# A minibinder against a hydrogenase maturation protease

An arginine sits midway across this site, on a strand whose backbone is available for pairing, with a tyrosine as its neighbor. The target is a hydrogenase maturation protease from a Deltaproteobacteria bacterium, and the binder is a 67-residue miniprotein. Every structure and outcome here is computed, and none rests on a binding measurement.

Target sequence: MPQKNVIILGVGNLILKDEGVGVHVVKEMENRELPPGVEVIDGGTATMDLLSIIHESEKIIVIDALTSGGQPGTIYRCLPEELMDAPERPLSLHQVDLLDVLLMARQLGGHVSVVIIGVEPKEISCGMELTPEVKAAVPKVIKAIFKELKGMGYA

Starting binder: DELDELRAFEREVGRFGGFLAIPVYDPDDDELYYTLKSEPKNAEERREFLAEFRAARAARRAIRAAR

The arginine is R77, in the target strand spanning T74 to C78. The binder lays its second strand alongside, while its loop around F16 and F19 reaches the target's S68 and A86. Nearby, a target helix presents K140, K143 and K147. Each variant is made from the running best and compared with it.

## 1. S to A at position 38

The binder's S38, in a loop after the second strand, hydrogen-bonds to the target's E82 through both side chain and backbone. The variant ranks about level, and the starting design stays. Alanine keeps the backbone bond, so the hydroxyl seems to contribute little.

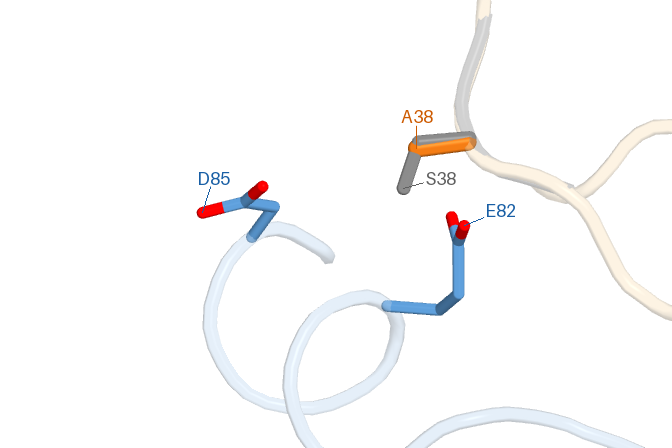
S to A at position 38 near target E82 and D85, with the old side chain gray, the new one orange and target residues blue. Each close-up shows one of several predicted models, with close polar atoms joined by dashes; only those that persist from model to model count as bonds in the text.

## 2. F to R at position 19

The binder's F19 rests against target E82, L83, A86 and R89. With arginine, the design ranks lower. R19 keeps the A86 contact and hydrogen-bonds to S68 and the backbone of E82, but these polar bonds apparently do not repay the loss of a hydrophobic side chain.

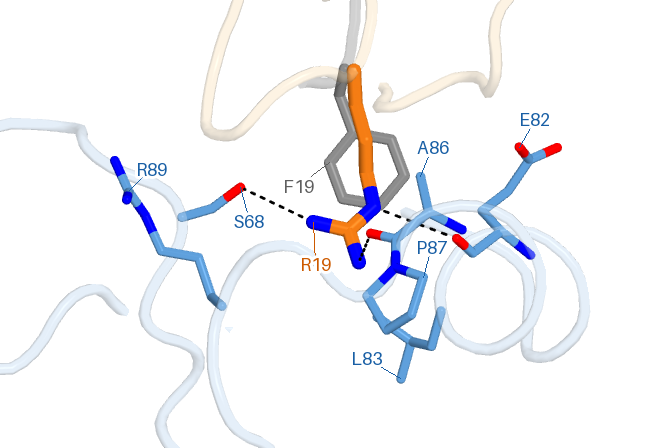
F to R at position 19, with target S68, E82, L83, A86 and R89.

## 3. K to G at position 37

K37, in the binder's second strand, forms a salt bridge with target E82. This change is computed to be strongly unfavorable, and no reliable complex emerges. Glycine removes the charge and also loosens the backbone of a pairing strand, so the bridge need not be the explanation.

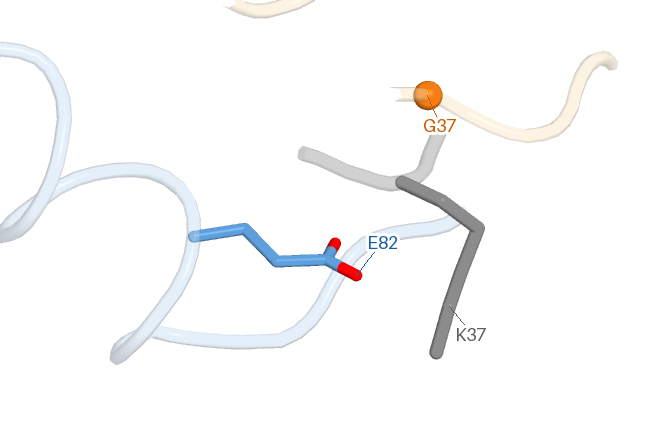
K to G at position 37, with target E82.

## 4. L to I at position 32, K to L at 37 and S to Y at 38

The binder's L32 lies against target K140 and K143, while K37 and S38 engage E82. Together the changes rank far lower, and the binder's placement becomes uncertain. Swapping small or charged residues for greasy bulk near an acid may contribute, but the three effects cannot be separated.

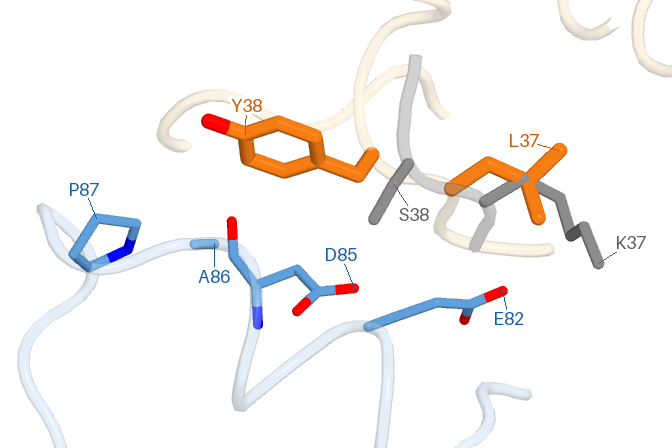
S to Y at position 38 and K to L at 37, with target E82, D85, A86 and P87.

## 5. L to R at position 32, L to V at 36 and K to I at 37

Alongside L32 and K37, this variant alters the binder's L36, which touches target Y76 and pairs with the backbone of R77. It is predicted to weaken binding greatly, leaving no dependable docking arrangement. Arginine would face lysines and valine has less reach than leucine, though neither is tested alone.

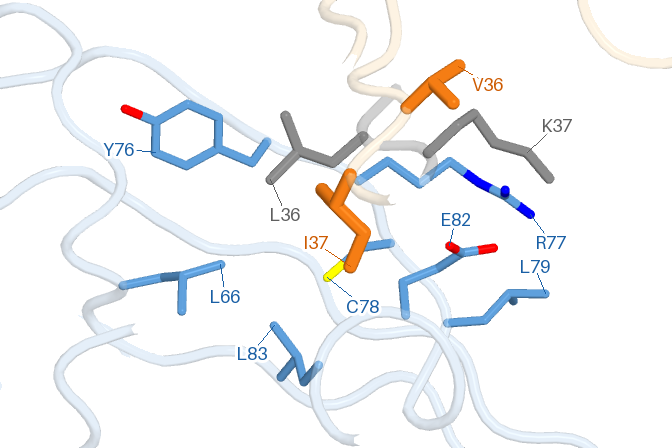
L to V at position 36 and K to I at 37, laid onto the earlier design's pose near target Y76, R77, C78 and E82.

## 6. L to I at position 32

Here only the binder's L32, leaning on target K140 and K143, changes. The result ranks lower. Isoleucine merely grazes I75, K143 and K147. It is as hydrophobic as leucine but branches closer to the backbone, which suggests that shape matters for meeting the aliphatic stems of these lysines.

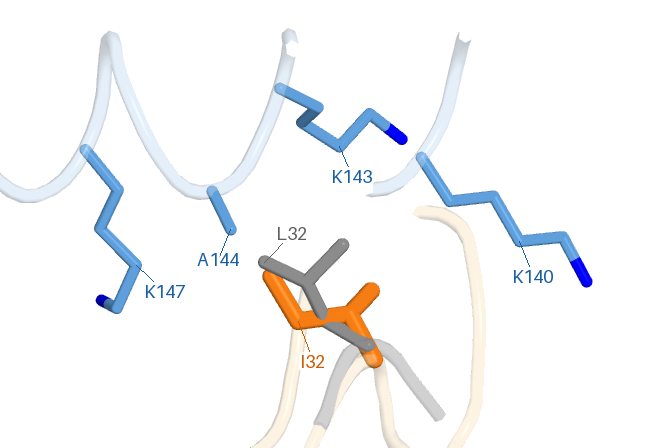
L to I at position 32, with target K140, K143, A144 and K147.

## 7. D to E at position 26, L to F at 32 and Y to H at 34

The binder's D26 forms a salt bridge with target K143, L32 meets K140 and K143, and Y34 touches T74 while pairing with the backbone of I75 and R77. The combination is computed to be unfavorable. E26 bridges to K147 instead, F32 adds A144, and H34 keeps the pairing but loses T74. Either the shifted bridge or the altered packing could be responsible.

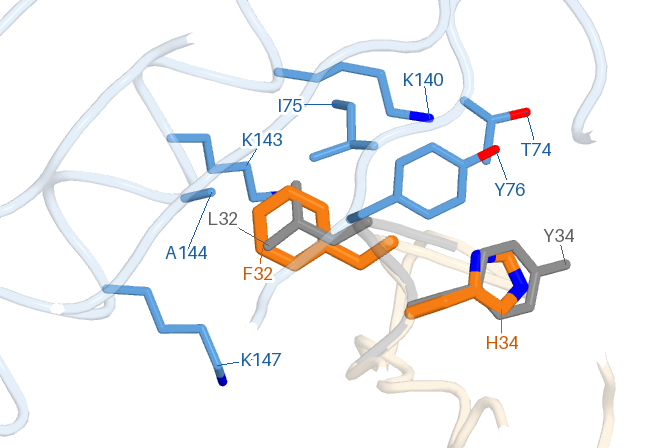
L to F at position 32 and Y to H at 34, with target T74, I75, Y76, K140, K143 and A144.

## 8. L to N at position 36

The binder's L36 sits against target Y76, its backbone bonded to R77. Asparagine ranks far lower and yields no trustworthy model of the complex. Although similar in size, it is polar and a poor strand former, so it probably undermines both the packing and the pairing.

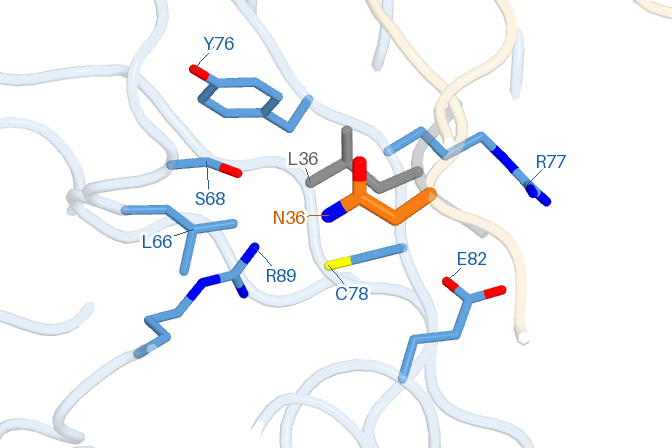
L to N at position 36, with target Y76, R77 and C78.

## 9. E to S at position 31

E31, in the binder loop leading into the second strand, only brushes target K140. Serine is predicted to weaken binding. It brushes K140 too, so the contacts do not explain the drop. Losing negative charge near a basic helix is one possibility.

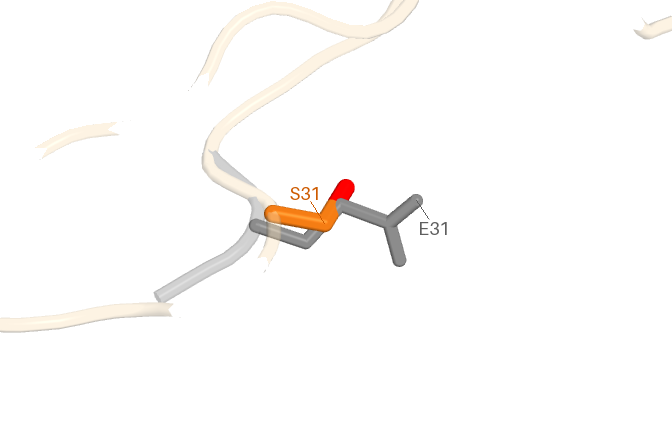
E to S at position 31, with no target residue close enough to be drawn.

## 10. F to L at position 16, G to F at 18 and Y to R at 33

The binder's F16 covers target S68, G69, G70 and Y76, with a backbone hydrogen bond to S68. G18 just reaches R89, and Y33 lies among I75, R77, A144 and K147. This variant ranks far lower, with no well-defined binding mode. It removes two well-packed rings, stiffens a loop and puts positive charge in basic surroundings, any of which could hurt. The starting design remains the running best.

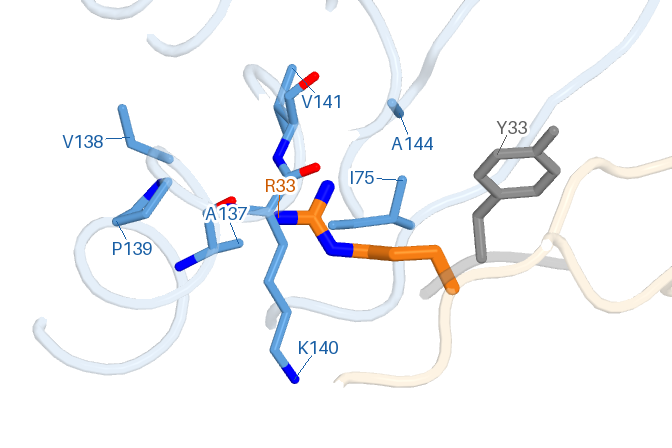
Y to R at position 33, laid onto the earlier design's pose near target I75, K140 and A144.

## 11. E to T at position 31, L to D at 32 and L to F at 36

The binder's E31 skims target K140, L32 rests on K140 and K143, and L36 meets Y76. The set is computed to be unfavorable. T31 touches and hydrogen-bonds to K140, and F36 adds C78, but D32 only grazes I75. The binder's Y33 trades R77 and K147 for K140, and F16 loses G69. Lost packing around position 32 may outweigh the gains.

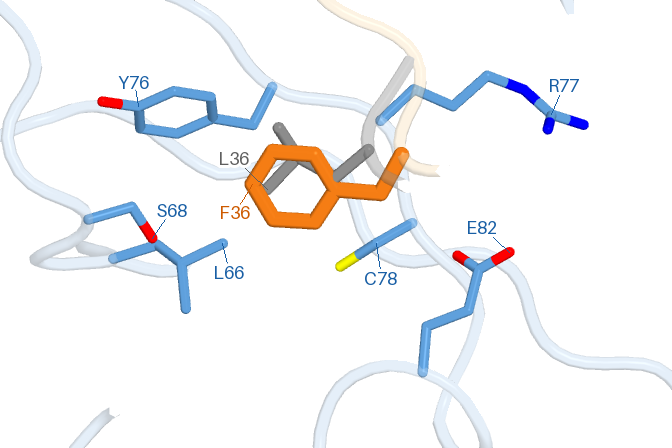
L to F at position 36, with target Y76, R77 and C78.

## 12. F to L at position 16, L to I at 36 and S to N at 38

The binder's F16 spans the target's S68 loop and Y76, L36 also meets Y76, and S38 bonds to E82. These changes rank lower. I36 adds C78 and N38 bonds more extensively to E82, but L16 retains only Y76, and the binder's K37 loses its salt bridge. Reduced coverage of the S68 loop is a plausible cause, though not an isolated one.

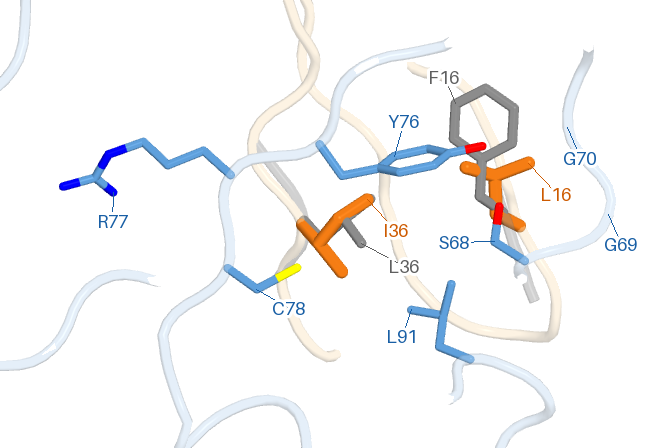
L to I at position 36 and F to L at 16, with target S68, G69, G70, Y76 and C78.

## 13. P to E at position 27, Y to L at 34 and T to D at 35

The binder's P27, in a loop, has no lasting target contact. Y34 touches target T74 and pairs with I75 and R77, while T35 only skims R77. The variant ranks higher and becomes the running best, with all three changes carried forward.

D35 now forms a salt bridge with R77, L34 adds Y76 while preserving the pairing, and E27 lightly meets K143, which D26 also rests against. Acids suit this basic surface, and leucine suits the tyrosine ring, but the credit cannot be divided. The gain comes even though F16 loses G69 and the binder's K37 leaves E82 to sit near the like-charged R77, so that earlier bridge appears dispensable.

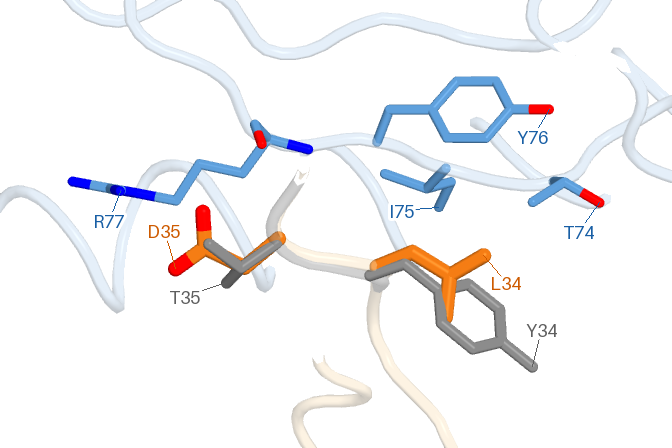
Y to L at position 34 and T to D at 35, with target T74, I75, Y76 and R77.

## 14. S to A at position 38

In the new running best, the binder's S38 still hydrogen-bonds to target E82. Alanine leaves the ranking essentially unchanged and is not kept. The backbone bond survives, and the binder's K41 gains a salt bridge with target D85. Again the hydroxyl looks optional.

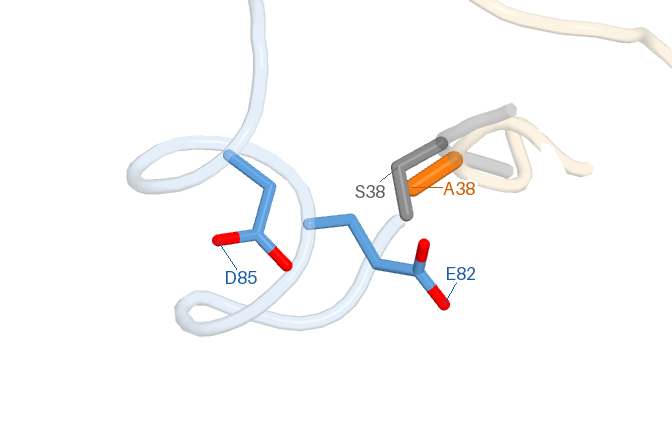
S to A at position 38, with target E82 and D85.

## 15. L to F at position 32

The binder's L32 now contacts target K140, K143 and A144. Phenylalanine is predicted to weaken binding. It keeps K143 and A144 but loses K140, as does the backbone of the binder's E31. D26 packs less closely against K143, although D29 gains a salt bridge there. The ring probably fits less well and disturbs the adjoining loop.

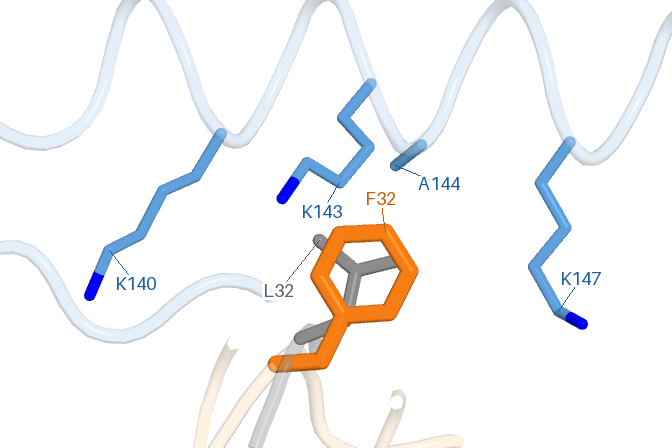
L to F at position 32, with target K140, K143, A144 and K147.

## 16. D to Q at position 26

The binder's D26 both touches target K143 and forms a salt bridge with it. The glutamine variant ranks lower. Q26 offers only a hydrogen bond, and L32 loses K143, while the binder's D30 gains a bridge to K140. A short, charged side chain seems the better partner for K143.

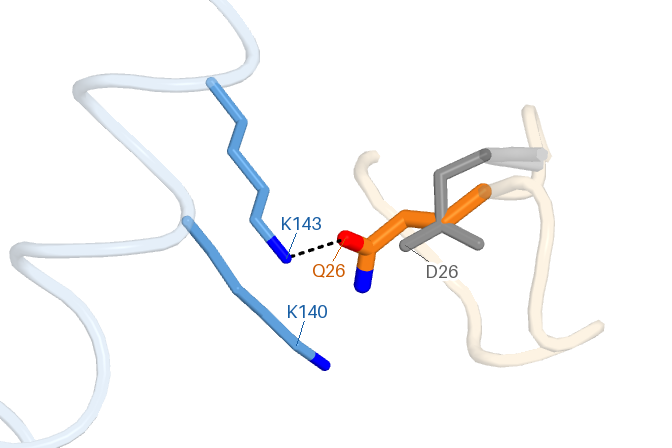
D to Q at position 26, with target K140 and K143.

## 17. F to L at position 19

At this stage the binder's F19 lies against target E82, L83 and A86. Leucine is computed to be favorable and is carried into the running best. L19 touches only A86, while F16 loses its backbone bond to S68 and S38 its bonds to E82. The contacts do not account for the gain. Since arginine ranked lower here, a compact hydrophobic residue may simply suit the loop.

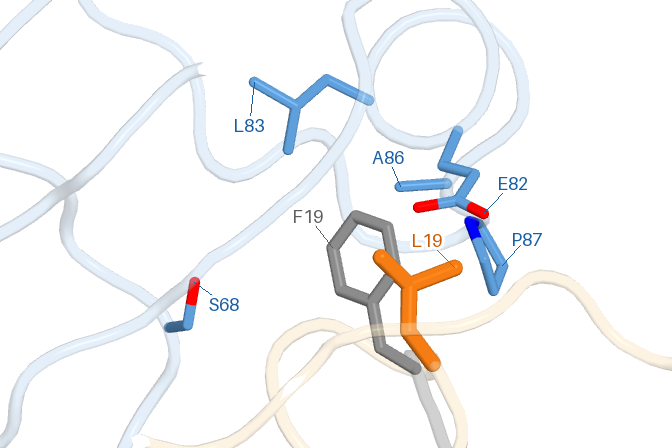
F to L at position 19, with target E82, L83 and A86.

## 18. F to Q at position 16, L to F at 19 and E to R at 31

The binder's F16 covers target S68, G70 and Y76, L19 meets A86, and the backbone of E31 bonds to K140. The variant ranks far lower. Q16 hydrogen-bonds to S68 and G69 and keeps Y76, F19 reaches E82, A86 and R89, and R31 only brushes K140. In the strand, L34 loses T74 and L36 loses C78. Undoing the favorable leucine, removing the ring at 16 and reversing a charge near K140 may all contribute.

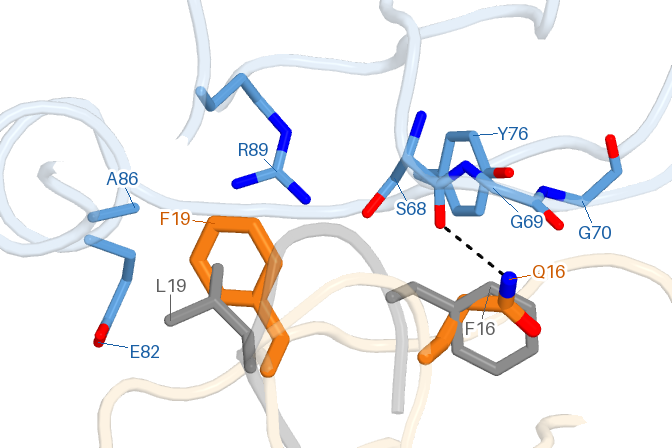
F to Q at position 16 and L to F at 19, with target S68, G69, Y76, E82 and A86.

## 19. G to P at position 18, L to N at 34 and D to F at 35

The binder's G18 lightly touches target P87 and E88. L34 meets T74 and Y76 within the paired strand, and D35 bridges to R77. These changes are predicted to weaken binding sharply, and the complex cannot be modelled reliably. Proline restricts the loop, asparagine removes a hydrophobic contact and phenylalanine cannot form the bridge, but their shares are unknown.

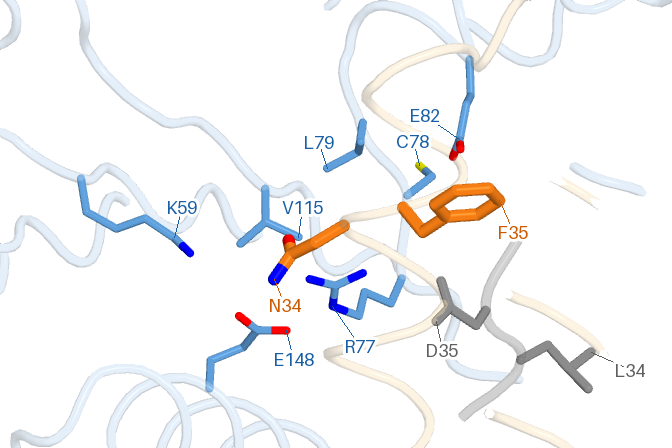
L to N at position 34 and D to F at 35, laid onto the earlier design's pose near target R77, C78 and E82.

## What the predictions favor

The overall best is variant 17, which carries F to L at position 19, P to E at 27, Y to L at 34 and T to D at 35. It ranks far higher than the start, with a confidently predicted interface.

Final binder: DELDELRAFEREVGRFGGLLAIPVYDEDDDELYLDLKSEPKNAEERREFLAEFRAARAARRAIRAAR

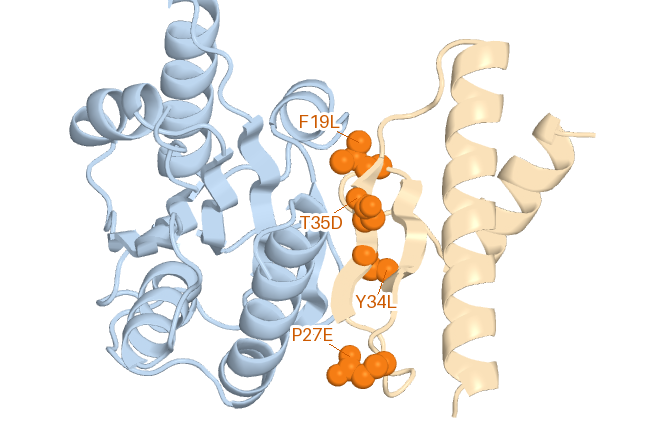
The whole final complex, with the target pale blue, the binder pale orange and side chains that differ from the start as orange spheres.

The predictions favor a binder strand paired with target I75 and R77 through positions 34 and 36. Leucines at both meet Y76, while Y33 lies between the target's strand and helix and D35 complements R77. The support for L34 and D35 is shared with E27, and Y33 is never changed alone.

Toward the lysine-bearing helix, the models favor acids at binder positions 26 and 31 and leucine at 32, ahead of isoleucine or phenylalanine. In the other loop, they prefer leucine at 19 and retain phenylalanine at 16, although its replacements are tested only in combination. Position 38 accepts serine or alanine.

The computed results argue against asparagine at 36, glycine at 37, arginine at 19 and removing negative charge near K140 and K143. Added hydrogen bonds are a poor guide here, since several variants gain them while losing hydrophobic packing and rank lower.